Student: The target is the carbohydrate binding domain-containing protein from Ferrimonas.

Target sequence: MPSGWSTSSFNQGGVEYGWSQARKTVSIHIDPQSPNDARWQQRVVVNPNTRYRLSGWIRVQKTTPTIDLLDVGANLSVLESLPELGSFTHTEPMLGSQGWRYRQVTFDTGERTWITIALRLGMYAGQTTGSAWFRSVQLTELE

Starting nanobody, numbered sequentially along the chain: EVQLVESGGGLVQAGGSLRLSCVASGIIVSEHNMAWYRQPPGNERDWVATILAGATLYADSVKGRFTVSRDNAKNTLYLQMNSLEPEDTATYYCWDDLNVIWGQGTLVTVSS

In silico complex, binder last:
């Protein structure tokens, strides 16, 4: 398990979490018979009232949502609600089978001095199946 | 310690209305993505509604009848349920996405 990261899922079971130290790549595999909303997550320190970009590379295979809910799929996200912008704080989700794609989302921290970033397959208990891989995840201060 | 405590359930006639409350401690509800789920007797837990910073989402079966909201001053999440039907009978649970926790639930029984 990579340092500073933990895993969490909506349902127990049916999720395999992987880490390749050599390739610095994390993965989530959700059994097609056991849909889930699963994630790797890490709490990180941020400056308050500061704009950041969360970015990284995502690859997916046979990722299929089980319900028609907006923004379900593989993504990078901030788990806290960030009310100053009033919007979803996640990258454009990836579905199906796609090679490595760059994804990013920008946000403001408000009064927070820490946030929880996530490498996620699923969203807001919206469930999916399939596989996702994540690498080169960065949190970059913009201002 | 994070706790979610649901209340407001009870017996109501079909066509009636009920408002459920979820009082949170150990978190600030305006800073969390939260949801309501329900578990009908003898069945699996079903998603009902989700509240985000800038959006609310609803299951098709409750859209137009149920409204999720929050009162930040009371650190409380609400589910307003209108036009209740017997199939809405369930134990209703509050959920916090960040901590992956449920409340104890509150039972709603809708009679015909």
């Amino acid at each position: 398990m990579p340092s500073g990261w933990s895993t969490s899922s909506f349902n127990q079971g049916g999720v395999e979490y992987g880490w390749s130290q050599a390739r610095k790549t994390v993965s989530i595999h959700i059994d097609p018979q056991s849909p889930n909303d699963a994630r790797w997550q890490q709490r990180v320190v941020v400056n308050p009232n500061t704009r950041y970009r969360l970015s990284g590379w995502i690859r997916v295979q046979k990722t299929t949502p089980t319900i028609d809910l907006l923004d379900v799929g593989a993504n990078l996200s901030v788990l806290e609600s960030l009310p100053e912008l009033g919007s979803f704080t996640h990258t454009e989700p990836m579905l199906g089978s796609q090679g490595w794609r760059y994804r990013q989302v920008t946000f403001d921290t408000g009064e927070r001095t820490w946030i929880t970033i996530a490498l996620r397959l699923g969203m807001y208990a919206g469930q999916t199946t399939g596989s996702a891989w994540f690498r080169s995840v960065q949190l970059t201060e913009l201002e | 310690e994070v706790q979610l405590v649901e209340s407001g359930g009870g017996l109501v006639q079909a066509g009636g209305s009920l408002r459920l409350s979820c009082v949170a401690s150990g978190i600030i509800v305006s800073e969390h993505n939260m949801a309501w789920y329900r578990q009908p007797p003898g069945n699996e837990r079903d998603w009902v509604a989700t509240i985000l910073a800038g959006a609310t989402l609803y299951a098709d079966s409750v859209k137009g009848r149920f409204t999720v909201s929050r009162d930040n001053a009371k650190n409380t999440l609400y589910l307003q349920m209108n036009s209740l039907e017997p199939e809405d009978t369930a134990t209703y649970y509050c959920w916090d996405d960040l901590n992956v926790i449920w409340g104890q639930g509150t039972l709603v029984t809708v009679s015909s």

Tutor: Every structure and binding outcome here comes from prediction, and nothing is measured.

Student: What happens with the substitutions N33Y and G54Y in the nanobody?

Tutor: N33, in CDR1, hydrogen-bonds to target S81 and rests against Y124, while G54, in CDR2, only grazes target G86 and S87. The pair is predicted to be severely damaging, and the mutant cannot be placed reliably on the target. Two large rings may crowd the interface, though either could be responsible. The starting design remains the template, the best so far, on which each mutant is built.

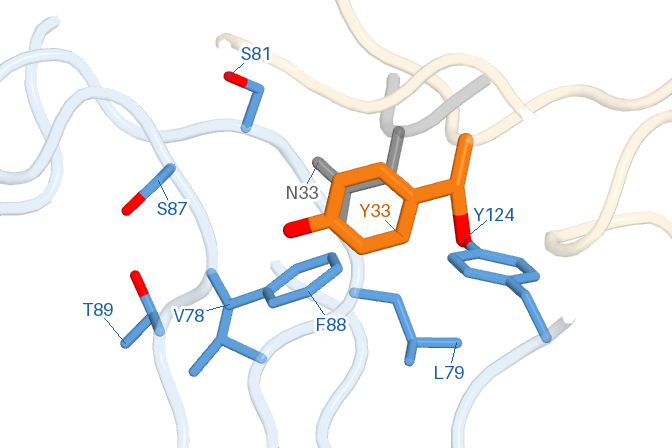
N33Y near target L79, S81, F88 and Y124, with the old side chain gray, the new one orange and target residues blue. The close-ups each come from a single predicted structure, whose polar contacts are dashed; the text follows the consensus of the predictions, so the two can differ.

Student: What about E31D, T50I and A55Q?

Tutor: E31, in CDR1, makes a backbone hydrogen bond with target S81, and a salt bridge and backbone hydrogen bond with target R112. In CDR2, T50 lies against target Y124 and A55 brushes F88. Together the substitutions are predicted to be advantageous, and this mutant becomes the template. D31 keeps the hydrogen bonds but not the salt bridge, I50 touches both target L69 and Y124, and Q55 makes only glancing contact. Isoleucine plausibly suits that hydrophobic patch, but this mutant cannot apportion credit.

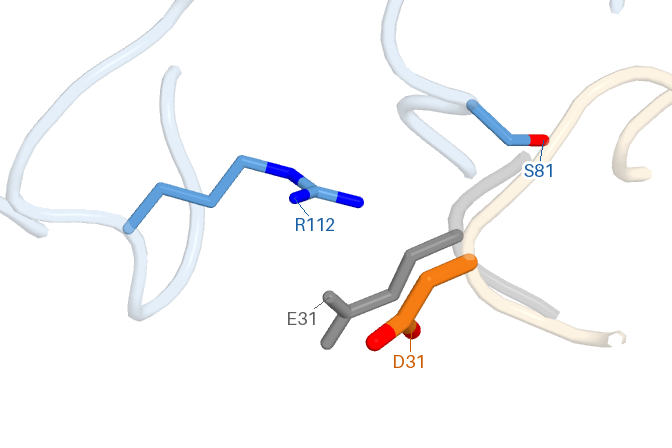
E31D beside target S81 and R112.

Student: And H32S alone?

Tutor: H32, in CDR1, has only a faint contact with target S81. Serine is predicted to be advantageous and joins the template. Its own contact is just as faint, but binder D31 settles against target R112 and framework Y37 against target I67, while binder D97 loses its salt bridge to target R39. A smaller residue may let the loop seat better, though the contacts give no direct explanation.

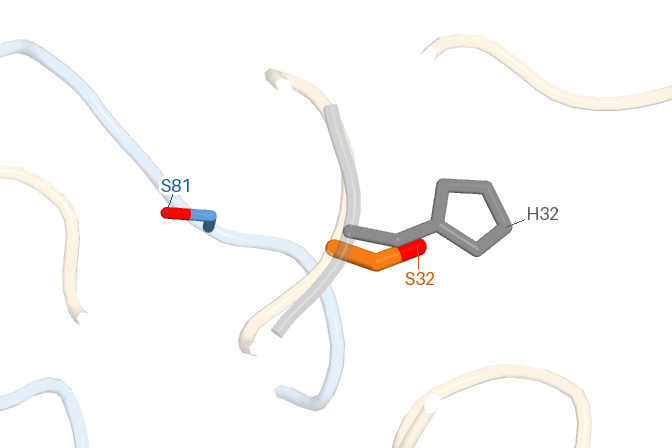
H32S beside target S81.

Student: How do I50L and G54T fare?

Tutor: I50 spans target L69 and Y124, and G54 skims target G86. The prediction is that the pair is tolerated, with no real change, so the template stays. L50 keeps Y124 but loses L69, T54 grazes target P83, and binder D31 loosens its contact with target R112. Leucine preserves the hydrophobic character, which may be enough.

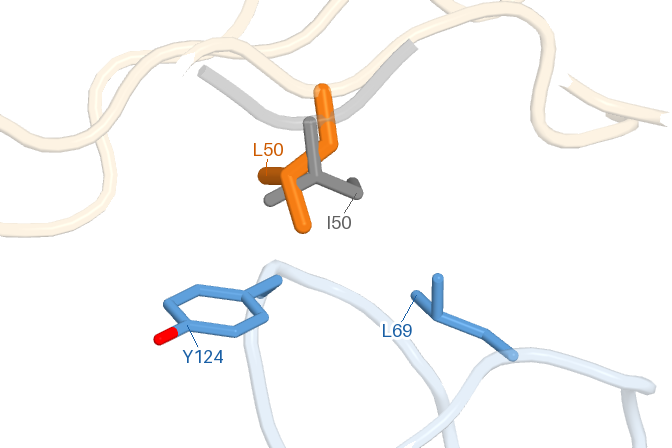
I50L with target L69 and Y124.

Student: What do S30L, W95N and L98Y do?

Tutor: S30, in CDR1, brushes target S81. In CDR3, W95 sits against target F10 and A125, while L98 contacts target L79 and E80 and hydrogen-bonds through its backbone to R39. This combination is predicted to be heavily damaging, leaving no dependable binding arrangement, and is dropped. Asparagine is a polar partner for a nonpolar patch, and tyrosine may not fit at 98, but their effects cannot be separated.

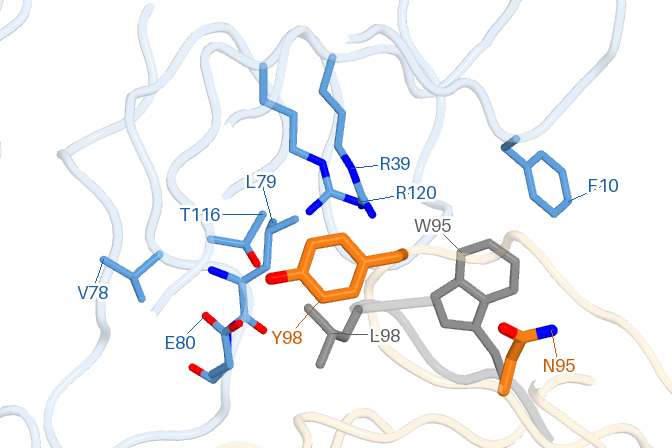
L98Y and W95N laid onto the template's pose, near target F10, R39, L79 and E80.

Student: Suppose we take D31G, I50H and L98W.

Tutor: In the template, D31 bonds to target S81 and R112, now including a salt bridge to the latter. I50 covers target L69 and Y124, and L98 meets target R39, L79 and E80. Severe damage is predicted, with no trustworthy complex, so none is kept. Losing the side chain at 31, adding polarity at 50 or adding bulk at 98 could each contribute.

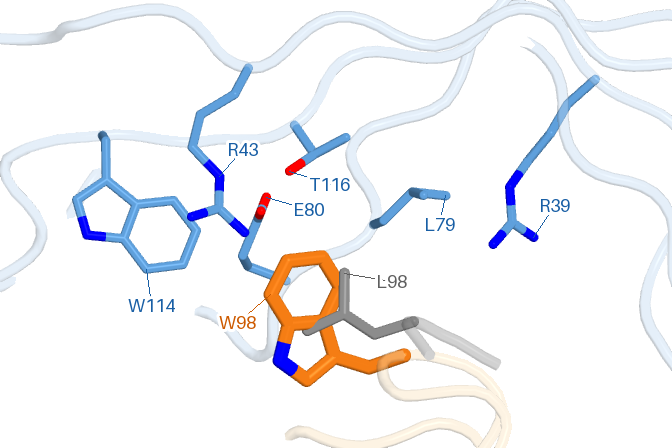
L98W among target R39, L79, E80, W114 and T116.

Student: What about S32F with D97N?

Tutor: S32 scarcely meets target S81. D97, in CDR3, forms a salt bridge with target R120, bonds through its backbone to R39 and touches Y124, although it lies near the target's like-charged D37. The pair is predicted to be strongly damaging and is discarded, with the binder's placement left uncertain. Asparagine cannot form the salt bridge, and phenylalanine puts a ring back where serine helped. Either may matter.

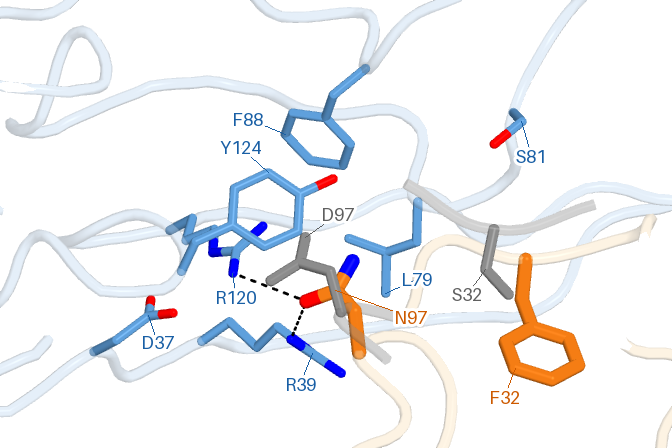
D97N and S32F near target D37, R39, S81, R120 and Y124.

Student: And the reversion D31E?

Tutor: D31 holds target S81 by its backbone and both bonds to and leans on target R112. Going back is predicted to be damaging, so aspartate stays. E31 keeps the hydrogen bonds and salt bridge but no longer nestles against R112, and new CDR3 contacts do not compensate. With the charge unchanged, the shorter side chain seems to fit better.

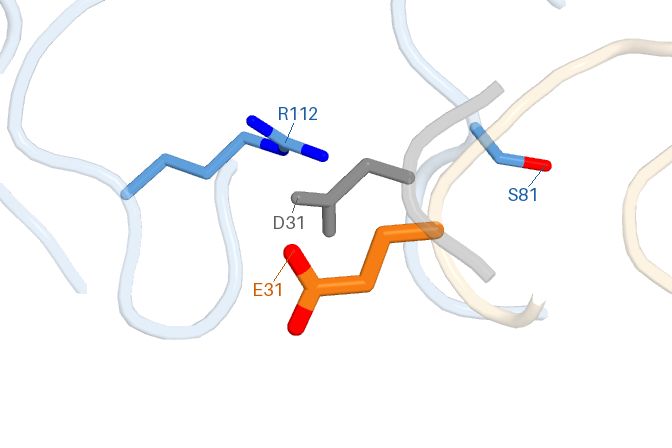
D31E beside target S81 and R112.

Student: What does L98G do?

Tutor: L98 lays its side chain against target L79 and E80 while its backbone bonds to target R39. Glycine is predicted to be very damaging, and no convincing complex emerges. It removes the nonpolar contact and probably makes CDR3 more flexible. The template keeps leucine.

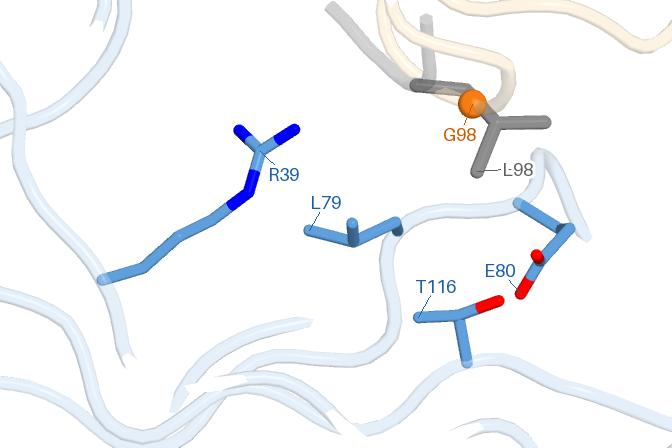
L98G near target R39, L79, E80 and T116.

Student: How about L98I?

Tutor: The leucine's partners are again target R39, L79 and E80. This substitution is predicted to be damaging, though less so than glycine, and is not kept. I98 retains those partners, but binder A53 loses its backbone bond to target S81, and framework Y37 and W102 lose target I67 and A125 respectively. Branching nearer the backbone may nudge the whole binder out of position.

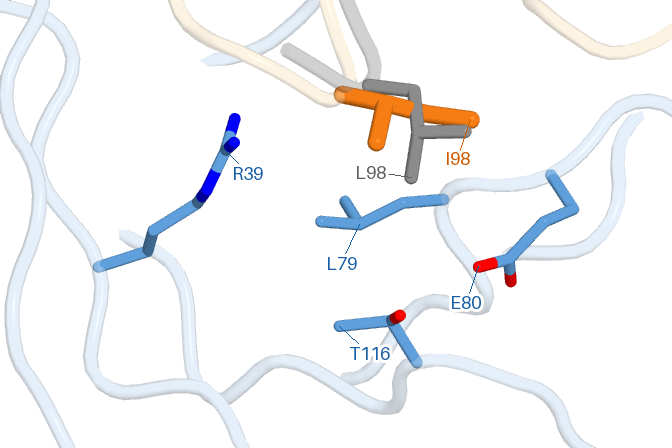
L98I near target R39, L79, E80 and T116.

Student: What comes of I50D and A53I?

Tutor: I50 rests on target L69 and Y124, and A53, also in CDR2, makes that backbone bond to target S81. The two are predicted to be severely damaging, with no reliable placement, so the template stands. A charge against a hydrophobic patch is likely costly, and a bulkier residue at 53 may also interfere.

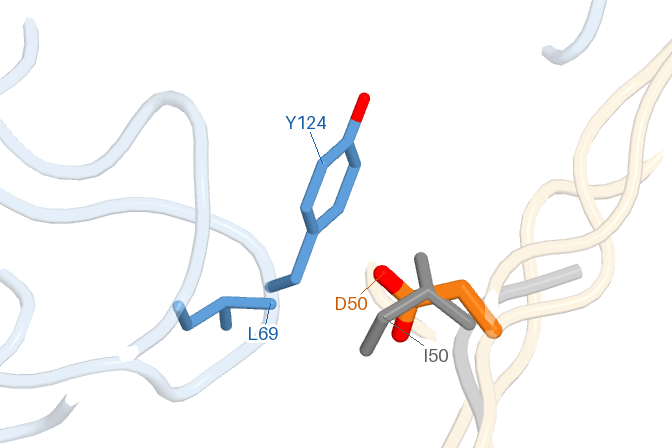
I50D laid onto the template's pose, with target L69 and Y124.

Student: And L98F?

Tutor: It replaces the same leucine, beside target R39, L79 and E80. Phenylalanine is predicted to be highly damaging, yields no credible complex and is rejected. Being hydrophobic is apparently not enough here. Alongside glycine, isoleucine and the mutants containing tyrosine or tryptophan, this suggests a site that needs leucine's size and shape.

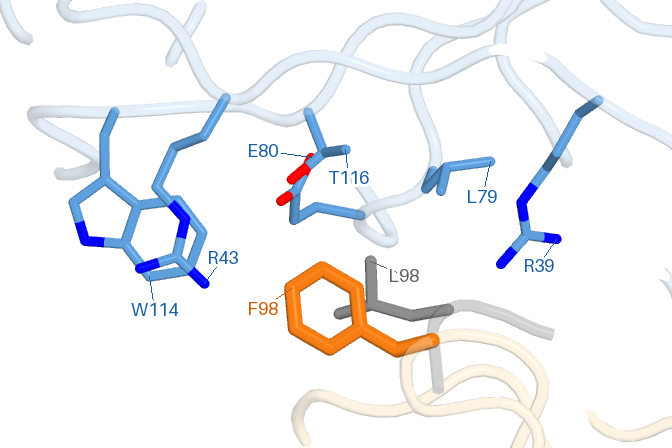
L98F among target R39, L79, E80, W114 and T116.

Student: What about S30E, L52P and G54A?

Tutor: S30 grazes target S81, G54 grazes target G86, and L52, in CDR2, lies against target F88 and Y124. The set is predicted to be damaging and is not carried forward. E30 finds no lasting partner, A54 stays peripheral, and P52 keeps F88 but loses Y124. The binder shifts, and its N33 trades the bond to target S81 for others. Proline may reshape CDR2, though it is not isolated here.

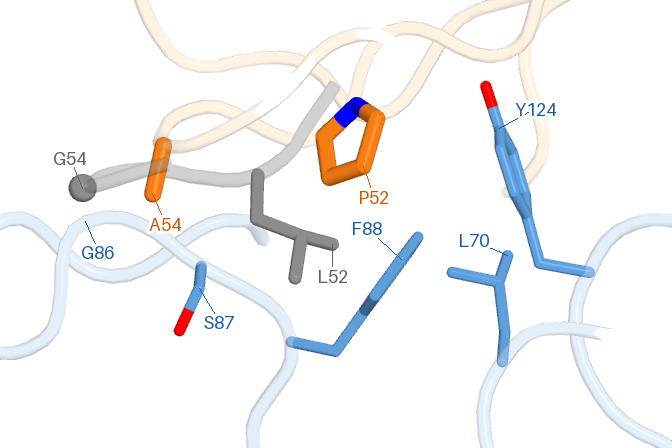
L52P and G54A near target G86, S87, F88 and Y124.

Student: How do V29L and W95L turn out?

Tutor: V29, in CDR1, has no consistent target contact, and W95 touches target F10 and A125. This pair is predicted to be strongly advantageous and gives the new template. L29 still has no steady partner, while L95 adds target Y124 to the tryptophan's contacts. Binder D97 gains a hydrogen bond to the Y124 backbone and binder V100 reaches target F10, although D31 loosens against target R112. A smaller hydrophobic residue may let CDR3 sit closer, but an indirect contribution from L29 cannot be excluded.

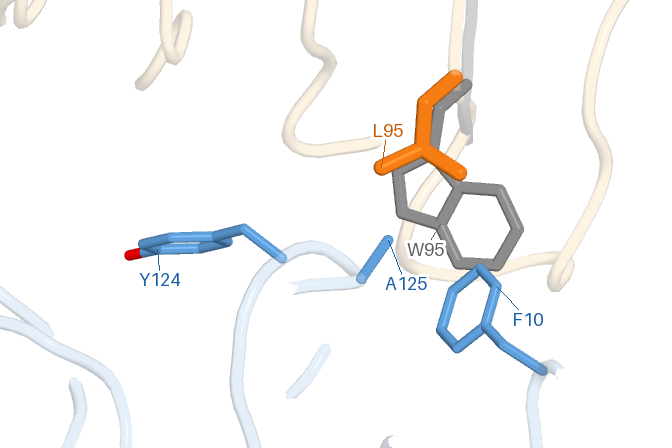
W95L with target F10, Y124 and A125.

Student: What does D31N do?

Tutor: D31 has its backbone bond to target S81 and a salt bridge with target R112. Asparagine is predicted to be tolerated, making essentially no difference, and the template keeps aspartate. N31 preserves the S81 bond and hydrogen-bonds to R112. Given the glutamate result, a short polar side chain appears to matter more than charge.

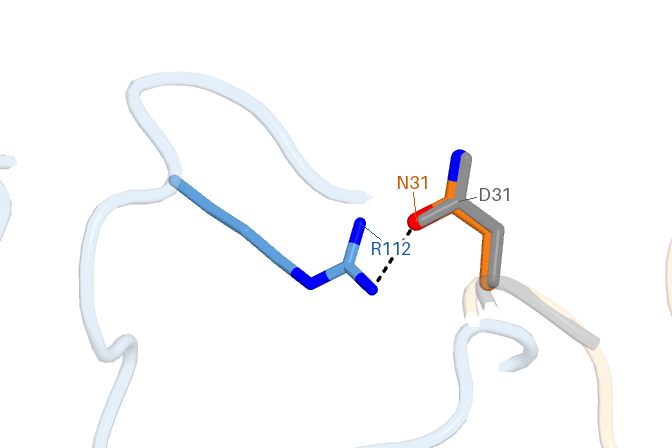
D31N beside target R112.

Student: And G54N with L95P?

Tutor: G54 now skims target E84, and L95 contacts target F10, Y124 and A125. The mutant is predicted to be badly damaging and is set aside. N54 meets target G86, while P95 keeps F10 and a backbone bond to Y124 but loses the wider nonpolar contact. The binder shifts, and its Y37 loses target I67 and a bond to the Y124 backbone. Proline may distort the base of CDR3, though N54 could share the blame.

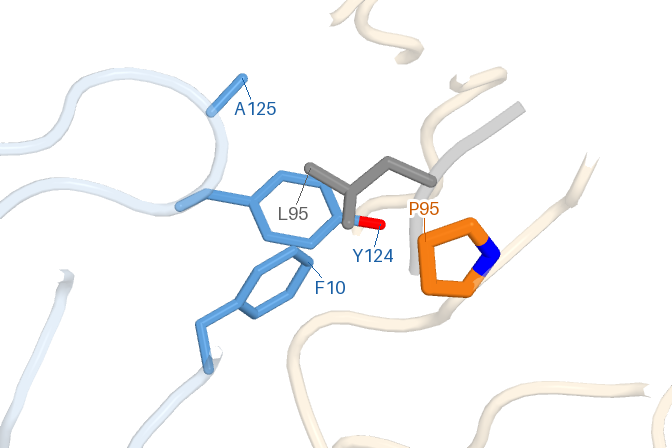
L95P with target F10, Y124 and A125.

Student: What happens with V100R?

Tutor: V100, in CDR3, rests against target F10. Arginine is predicted to be severely damaging and is not adopted. It keeps F10, forms a salt bridge with target D37 and bonds to the backbone of target S9 and D37, but brings positive charge close to target R39 and R120. Binder Y37 also loses its bonds to target Y124 and G126. Repulsion and displacement probably outweigh the new bonds.

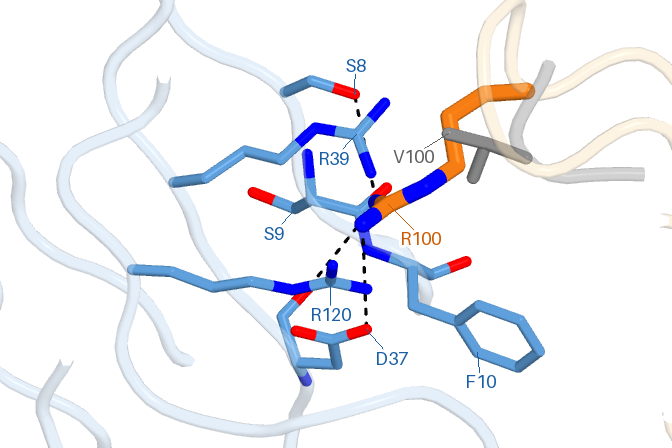
V100R among target S9, F10, D37, R39 and R120.

Student: Which design is best overall?

Tutor: The current template, carrying V29L, E31D, H32S, T50I, A55Q and W95L. It has a confidently modelled interface and is predicted to bind far better than the start.

Its sequence is: EVQLVESGGGLVQAGGSLRLSCVASGIILSDSNMAWYRQPPGNERDWVAIILAGQTLYADSVKGRFTVSRDNAKNTLYLQMNSLEPEDTATYYCLDDLNVIWGQGTLVTVSS

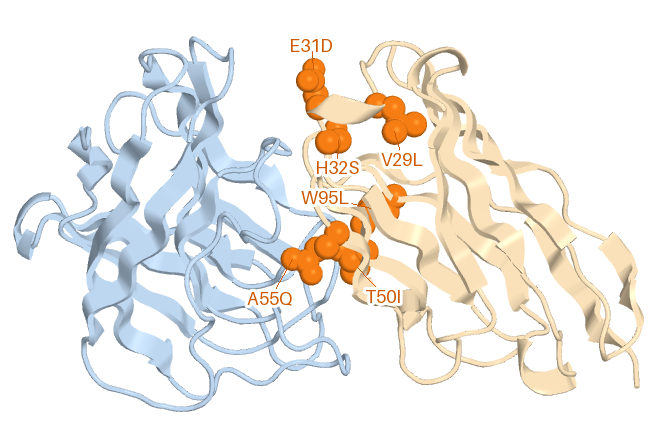
The whole final complex, with the target pale blue, the binder pale orange and side chains that differ from the start as orange spheres.

Student: So what does this target want from a binder?

Tutor: The predictions favor medium-sized hydrophobic side chains around target Y124: isoleucine or leucine at binder 50 by target L69, leucine at 52 by F88, and leucine at 95 with valine at 100 by F10. Binder 98 is especially particular, preferring leucine against target L79 and E80. Framework Y37 and W47 extend the interface over the target's I67 to L69 loop.

Among polar contacts, they favor a short aspartate or asparagine at binder 31 facing target R112 and a small serine at 32. They also support keeping binder N33 and A53 bonded to target S81, and D97 paired with target R120, though those positions change only in combination.

They disfavor glycine, isoleucine or an aromatic ring at 98, glutamate at 31, and arginine at 100 beside the target's own arginines. Less certainly, since the evidence comes from combined substitutions, they argue against histidine or aspartate at 50, asparagine at 95, proline at 52 or 95, and large rings at 32, 33 or 54.